# Antibody variants against a RelE/ParE family toxin

The target is a type II toxin-antitoxin system RelE/ParE family toxin from Adlercreutzia, possibly one domain of it: MKYTLEFYETETGSCPVADFLISLPAKARRKATTYFEVLEEGGPNLREPYTKHLRDGLYELRCQCGQDTMRFIFFYFENRIIAATNGFREKTRKTPARELRLADERRKDYVRRYSNEA

The starting binder is an antibody Fv: VH: QVQLQQSGPRLVRPSQTLSLTCAISGDSVSNSKAAWSWIRQSPSRGLEWLGRTYLRARWSNDYAVSVKSRITVNPDTSRNQFTLQLNSVTPEDTALYYCARSPIKGFGNFPEFDYWGQGTLVTVSS VL: QSALTQPASVSGSPGQSITISCTGTSSDDPYMNFVSWYQQHPDKAPKVLLYEATERPSGVSSRFSGSKSGNTASLTISGLQAEDQADYHCSSLASFKIVVFGGGTKLTVL

Co-folded model of the target and the binder:
């Protein structure tokens, strides 16, 4: 089944991944968009160096554009949705603990709100 | 070639519901790479985006704050069209109404209205 | 009132360049990088000229160019021609999910 990418939104409509993307230079934003399209096409078949499993079904999409090292945390939902929770800059291979905590919290909120949709 | 053909009544009484339809050819209302909007134009307010419908992970709607309590935009996949319903109209809703398509590129539904319907002048009057 | 401010009118002579501004309400409006521009002749639907502030769709003349500085996006029309006489509208996001248009600018070719 083809996967569809979706960005996590808060109950008030705030979208952290969109806010991060909007803050980027145009070239970096376009490259991140291309990587999201590749992720939609490949889904679980897309592997290192493009994606990395972090823990407990959280994954990281890794995108570099010049000096911009962009990371996006995501998870798979209902075998059809790729839900992106966080976007941030990070040059080391280690994902910051605060980003993992936010991703866990946002995944819980997402699953709570959308578990019964067909 | 994508074409948008509008239909619906041109005169609506105050307090009634304004209903318009936009039929799509050359594309599908369920195309996950497009969003389908209603936009109106009046001399006093210029162009005013009202709302849209689109299919990504699920069918979604976004509505302008000014009309959010009164508007519904619905897809009709069997007829390949989408509709506007605007409840409780007043003479201030008199305008030239357009439907329009915009591509969904990557993460957002940024305004790039590349195909427009022909326009429907709707008058709200007793 | 629109969240995007445009001049009500501008004018120019054939062969000259003119610029139409589109100004957001906040100095920190990140959505100004996503302004789109539309040309509208009388009794016709608008036609997209630019998107993402500077990008030109296929088939749009290179005489139309866009720029952005701070909270102001600009449309420049070079080599002004009689057929450029029209209304020009800008659009962007007021928030991630909400679209807004400017008030429109009437261009007169003298």
């Amino acid at each position: 089944m083809k996967y569809t990418l979706e960005f996590y939104e808060t109950e008030t409509g705030s979208c952290p991944v969109a806010d991060f993307l909007i803050s980027l230079p145009a070239k970096a934003r376009r490259k991140a968009t291309t990587y999201f399209e590749v992720l939609e096409e490949g889904g679980p078949n897309l592997r290192e160096p493009y994606t990395k499993h972090l823990r407990d079904g959280l994954y990281e999409l890794r995108c570099q554009c010049g000096q911009d090292t962009m990371r996006f945390i995501f998870f798979y939902f209902e075998n059809r949705i790729i839900a992106a929770t966080n976007g941030f800059r990070e040059k080391t291979r280690k994902t910051p603990a605060r980003e993992l905590r936010l991703a866990d919290e946002r995944r819980k909120d997402y699953v709570r709100r959308y578990s019964n949709e067909a | 070639q994508v074409q948008l053909q509008q239909s619906g009544p041109r005169l609506v009484r105050p307090s009634q519901t304004l209903s318009l339809t936009c039929a799509i050819s050359g594309d599908s209302v369920s195309n996950s790479k497009a969003a389908w909007s209603w936009i109106r134009q009046s001399p006093s307010r210029g162009l005013e985006w009202l709302g849209r419908t689109y299919l990504r992970a699920r069918w979604s709607n976004d509505y302008a704050v000014s009309v959010k309590s009164r508007i519904t935009v619905n897809p009709d996949t069997s007829r390949n069209q989408f509709t506007l319903q605007l409840n409780s109209v007043t003479p201030e809703d008199t305008a030239l109404y357009y439907c329009a398509r915009s591509p969904i590129k990557g993460f957002g539904n940024f305004p790039e209205f590349d195909y427009w319907g022909q326009g429907t002048l709707v008058t709200v009057s007793s | 009132q629109s969240a995007l401010t445009q001049p009500a009118s501008v004018s120019g002579s054939p062969g000259q360049s003119i610029t139409i501004s589109c100004t957001g309400t906040s100095s920190d409006d990140p959505y100004m990088n996503f302004v789109s521009w539309y040309q509208q002749h009388p009794d016709k639907a608008p036609k997209v000229l630019l998107y993402e502030a500077t990008e030109r769709p296929s088939g749009v003349s290179s005489r139309f160019s866009g720029s952005k500085s701070g909270n102001t996006a600009s449309l420049t029309i070079s080599g002004l021609q009689a057929e450029d006489q029209a209304d020009y509208h800008c659009s962007s996001l007021a928030s991630f999910k909400i679209v807004v248009f400017g008030g429109g600018t009437k261009l007169t070719v003298l």

The site spans strands, helices and a loop of the toxin. Heavy-chain CDR-H2 lies against the strand carrying target Thr4 to Phe7, among several glutamates. CDR-H3 and light-chain CDR-L1 meet a helical surface around target Ala18, Ile22 and Arg29, while CDR-L3 reaches the loop bearing Glu9 and Cys15.

All structures and binding effects described here are computed predictions, and none has been measured. Numbering is sequential along each chain and follows no antibody scheme. Each variant is built on and compared with the parent, the best design so far.

## CDR-H2 and the target's glutamates

Heavy-chain R56Q replaces a CDR-H2 arginine that forms a salt bridge with target Glu40 and a hydrogen bond to the backbone of Leu5. The variant ranks lower and is dropped. Glutamine makes neither interaction and only grazes target Thr4. Being shorter and neutral, it probably lacks both the reach and the charge that suit this spot.

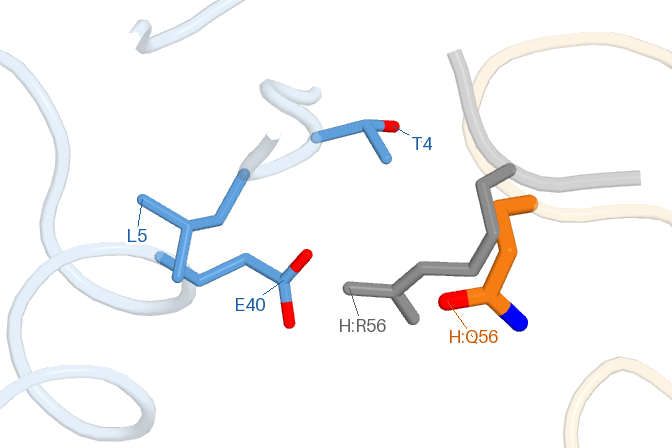
Heavy-chain R56Q, with the old side chain in gray, the new one in orange, and target Thr4, Leu5 and Glu40 in blue. Only one of the repeated predictions is pictured each time, with dashes for its possible hydrogen bonds; the text goes by what most predictions agree on, which may be fewer bonds.

Heavy-chain R58V/light-chain K97R alters two basic residues. Arg58 in CDR-H2 pairs with target Glu6 and Glu117, hydrogen-bonds to target Tyr110 and rests against Tyr114, although it sits near the like charge of Arg80. Lys97 in CDR-L3 pairs with target Glu9. The result is a predicted loss.

Light-chain Arg97 keeps that salt bridge, but heavy-chain Val58 merely brushes target Arg80, and heavy-chain Phe107 loses touch with target Ile22. The missing Arg58 network is the likelier cause, though the mutations are not separated.

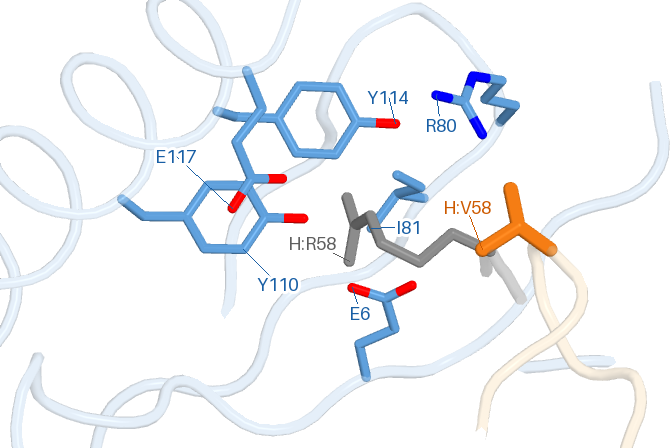
Heavy-chain R58V among target Glu6, Arg80, Ile81, Tyr110, Tyr114 and Glu117.

## The helical surface and its neighbours

Heavy-chain F107I/light-chain F96Y changes two aromatics. Phe107 in CDR-H3 lies against target Phe7, Ala18, Leu21, Ile22 and Arg29, and Phe96 in CDR-L3 covers target Cys15 and Ala18. The ranking is essentially unchanged, so the parent stays.

The isoleucine retains only target Phe7 and Leu21, while the tyrosine keeps the old contacts and adds Glu9. Both substitutions may be tolerated, or their effects may cancel.

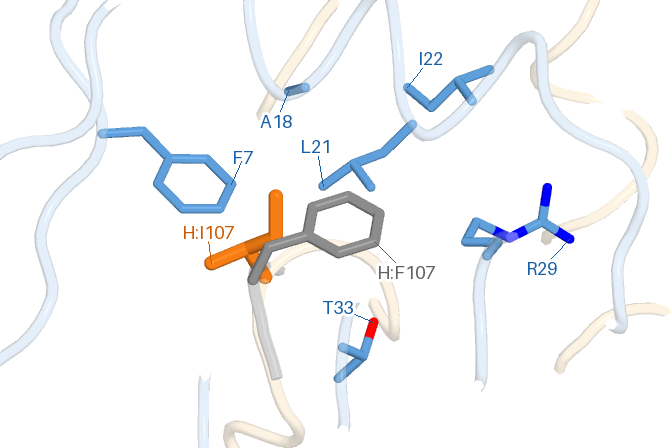
Heavy-chain F107I beside target Phe7, Ala18, Leu21, Ile22, Arg29 and Thr33.

In heavy-chain A57K/light-chain N33D, the original CDR-H2 alanine nestles against target Thr4, Glu6 and Ile81 and makes a backbone hydrogen bond to Arg80. The CDR-L1 asparagine scarcely reaches target Arg29. The modelled interface deteriorates.

Light-chain Asp33 gains a salt bridge to target Arg29, but heavy-chain Lys57 contacts only Ile81. A long, charged side chain plausibly fits poorly against the strands, outweighing anything the new ion pair offers.

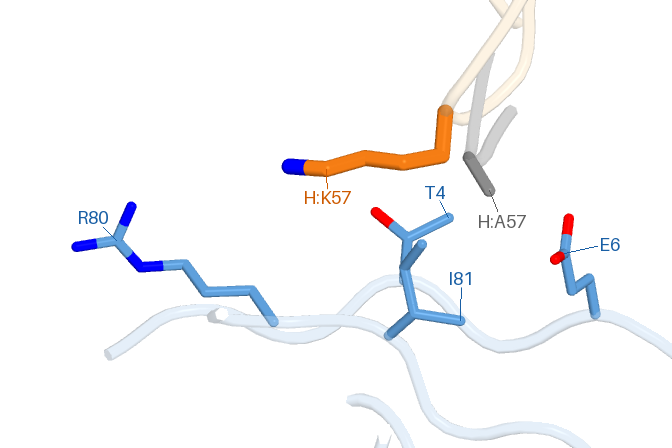
Heavy-chain A57K with target Thr4, Glu6, Arg80 and Ile81.

## CDR-L3 and the target loop

Light-chain K97E reverses the charge of the lysine paired with target Glu9. This variant ranks about level with the parent and is not retained. The salt bridge gives way to two neighbouring negative charges, so the contacts alone do not explain the indifference. Solvent may screen the pair.

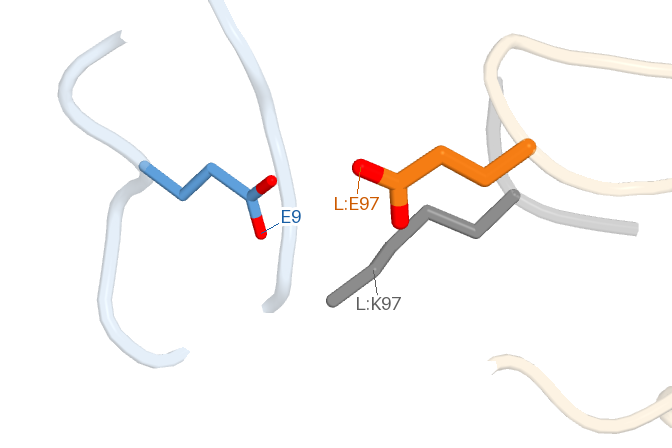
Light-chain K97E next to target Glu9.

Heavy-chain A57V/light-chain F96H replaces the alanine lying on target Thr4, Glu6 and Ile81 and the phenylalanine lying on Cys15 and Ala18. The combination is expected to help, and it becomes the parent.

Valine keeps the same packing partners, though the backbone bond to target Arg80 goes. Histidine preserves the ring's contacts and adds a hydrogen bond to the backbone of target Gly13. Fuller packing on the strands and a polar anchor on the loop are both reasonable explanations, and neither mutation can take the credit alone.

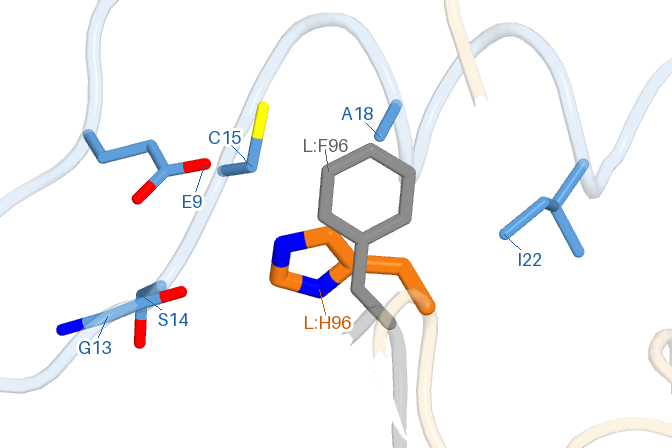
Light-chain F96H with target Glu9, Gly13, Ser14, Cys15, Ala18 and Ile22.

## CDR-H3 and the surrounding loops

Heavy-chain G106D puts a carboxylate on a CDR-H3 glycine that just skims target Thr33. There is no appreciable predicted change, and the parent keeps its glycine. The aspartate makes only glancing contact with target Phe7 and Thr33, apparently finding no charged partner.

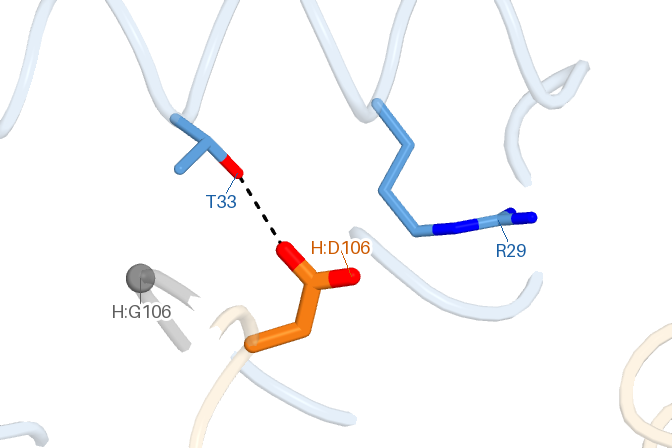
Heavy-chain G106D near target Arg29 and Thr33, with the old binder superimposed on the new pose.

Heavy-chain R58N/light-chain P30M exchanges the arginine that bridges target Glu6 and Glu117 and leans on Tyr114, along with a CDR-L1 proline touching target Ile22. It ranks lower than the parent.

Methionine keeps target Ile22 and extends to Ser23, but asparagine has no persistent contact with the toxin. Both a hydrophobic and a polar replacement of heavy-chain Arg58 have now accompanied losses. This suggests that its length and charge matter, although each came with a second mutation.

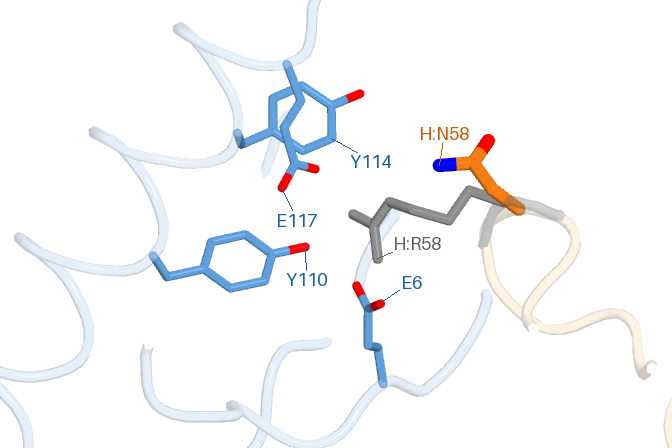
Heavy-chain R58N with target Glu6, Tyr110, Tyr114 and Glu117.

Heavy-chain G106D/F110Y changes the glycine near target Thr33 together with a CDR-H3 phenylalanine that has no stable target contact. The modelled interface improves, and both mutations are carried forward.

Heavy-chain Asp106 now lies against target Arg29 and forms a salt bridge with it, while the new tyrosine lightly touches the same arginine. Heavy-chain Arg56 loses its bridge to target Glu40. Since G106D alone made no difference on the same parent, adding F110Y is what tips the result. The tyrosine may help arrange the ion pair, but it is never tried by itself.

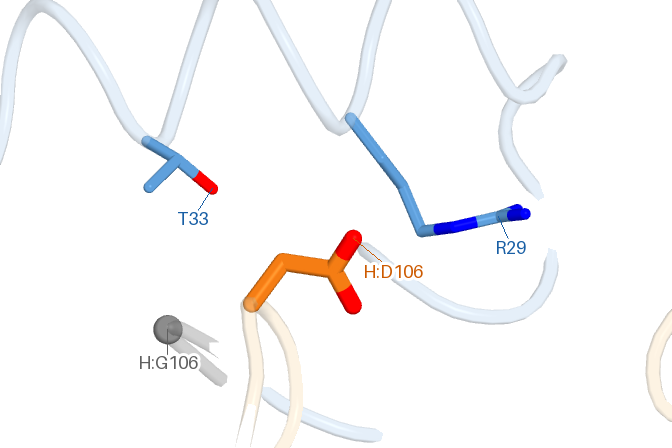
Heavy-chain G106D beside target Arg29 and Thr33, with the old binder overlaid on this variant's pose.

Heavy-chain V57A/light-chain H96Y trims the valine on target Thr4, Glu6 and Ile81. It also replaces the histidine that bonds to the target's Gly13 backbone and contacts Ser14, Cys15 and Ala18. These mutations are expected to hurt, and neither is kept.

Alanine regains the backbone bond to target Arg80 but loses Glu6, and tyrosine holds only Cys15 and Ala18. Elsewhere, heavy-chain Arg56 and Arg58 recover polar contacts with target Glu40 and Tyr110, respectively. Heavy-chain Asp106 loses its packing against target Arg29, and heavy-chain Phe107 trades target Ala18 and Ile22 for Leu5. The result supports the valine and histidine as a pair, again without separating them.

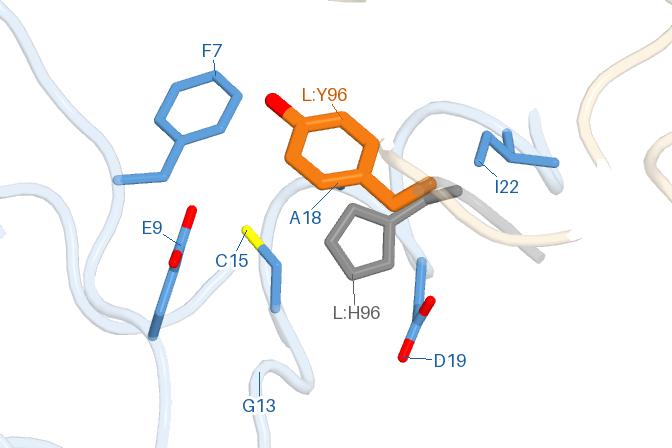
Light-chain H96Y among target Phe7, Glu9, Gly13, Cys15, Ala18, Asp19 and Ile22.

Heavy-chain G108L adds a hydrophobic side chain at a CDR-H3 glycine that makes no lasting contact with the target. It brings a predicted gain and becomes the parent.

The leucine settles on target Ala18, while heavy-chain Phe107 leaves Ala18 and Ile22. Heavy-chain Arg56 regains target Glu40, and heavy-chain Asp106 adds a salt bridge to target Arg30, although heavy-chain Lys105 also comes near that positive charge. The benefit probably reflects both the added nonpolar contact and a reseating of the loop.

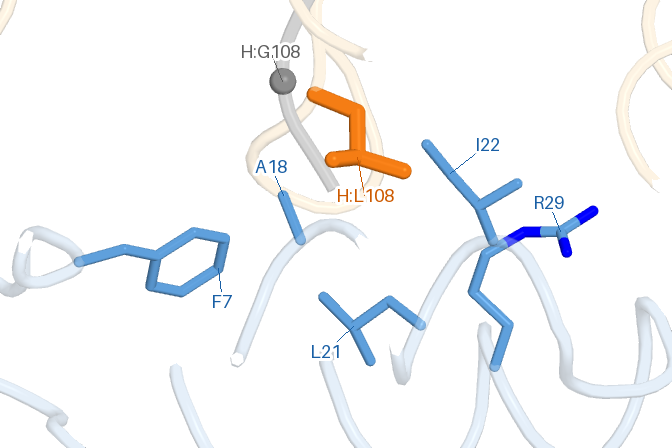
Heavy-chain G108L with target Phe7, Ala18, Leu21, Ile22 and Arg29.

## Aromatic contacts and the light-chain loops

Heavy-chain F107N/light-chain E52L replaces a ring that now sits among target Leu5, Phe7, Thr33, Phe36, Glu37 and Glu40, and a CDR-L2 glutamate paired with target Arg30. The variant ranks lower.

Asparagine retains only target Phe7, and leucine makes no consistent contact. Heavy-chain Asp106 also loses target Arg30, and heavy-chain Tyr110 loses the hydrogen bond it makes to target Arg29 in the parent. Lost hydrophobic packing and a disrupted polar network could each contribute.

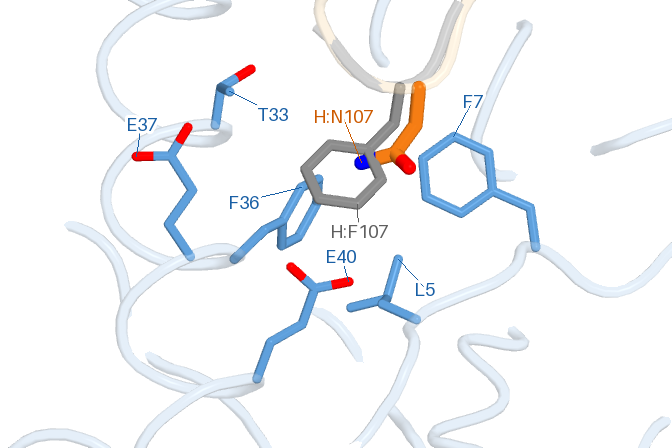
Heavy-chain F107N among target Leu5, Phe7, Thr33, Phe36, Glu37 and Glu40.

Light-chain F34V/E52L changes the same glutamate opposite target Arg30, plus a CDR-L1 phenylalanine resting on target Ile22 and Arg29. The outcome is a predicted loss.

Valine hardly reaches target Ile22, and leucine only brushes Arg29. Heavy-chain Asp106 lets go of target Arg29 and approaches the like charge of Glu37. New hydrogen bonds, from light-chain Tyr31 to target Asp19 and from light-chain Asn33 to the Ile22 backbone, evidently do not compensate. E52L is common to this loss and the previous one, but each variant also removes an aromatic ring, so its share is uncertain.

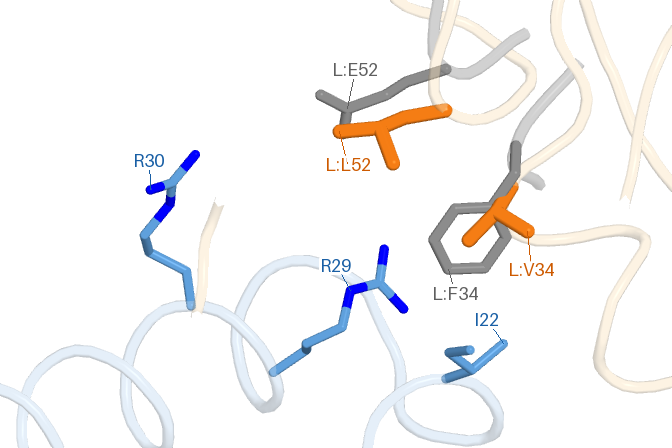
Light-chain F34V/E52L with target Ile22, Arg29 and Arg30.

Light-chain K97H replaces the lysine that pairs with target Glu9 and now also touches Gly13. The ranking hardly moves, and the parent stands. Histidine hydrogen-bonds to target Glu9 and the Gly13 backbone, while light-chain His96 loses its own bond to Gly13. This looks like an even exchange at a tolerant position.

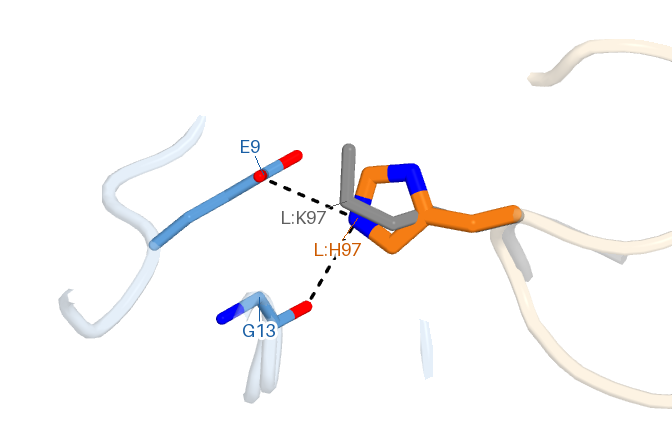
Light-chain K97H beside target Glu9 and Gly13.

## The interface as a whole

The best design carries heavy-chain A57V/G106D/G108L/F110Y and light-chain F96H. It ranks far higher than the start, and its interface is predicted with confidence.

Its sequence is: VH: QVQLQQSGPRLVRPSQTLSLTCAISGDSVSNSKAAWSWIRQSPSRGLEWLGRTYLRVRWSNDYAVSVKSRITVNPDTSRNQFTLQLNSVTPEDTALYYCARSPIKDFLNYPEFDYWGQGTLVTVSS VL: QSALTQPASVSGSPGQSITISCTGTSSDDPYMNFVSWYQQHPDKAPKVLLYEATERPSGVSSRFSGSKSGNTASLTISGLQAEDQADYHCSSLASHKIVVFGGGTKLTVL

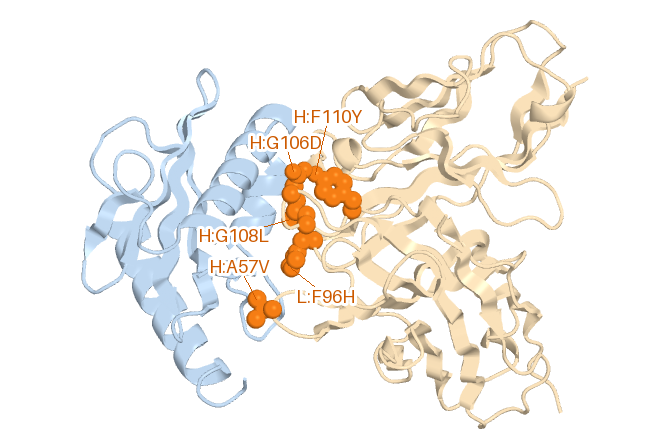
The whole final complex, with the target in pale blue, the binder in pale orange and side chains that differ from the start as orange spheres.

Around the target's strands, the predictions favor arginines at heavy-chain 56 and 58, facing target Glu40 and Glu6, with a compact valine at 57 between them. In CDR-H3 they favor hydrophobic side chains: phenylalanine at heavy-chain 107 against target Phe7 and Phe36, and leucine at 108 on target Ala18.

Target Arg29 and Arg30 appear best served by acidic and hydrogen-bonding partners, here heavy-chain Asp106 and Tyr110 with light-chain Glu52. Light-chain Phe34 covers target Ile22 and Arg29, and light-chain His96 offers the target loop both packing and a backbone hydrogen bond. Of these preferences, heavy-chain Arg56 and Leu108 rest on single mutations, while the others are inferred from combinations.

The predictions argue against shortening the CDR-H2 arginines, placing lysine between them, or removing light-chain Glu52 along with either of the phenylalanines above. Light-chain 97 is more permissive and accepts even a reversed charge, so a modelled salt bridge does not by itself show that a position carries the interface.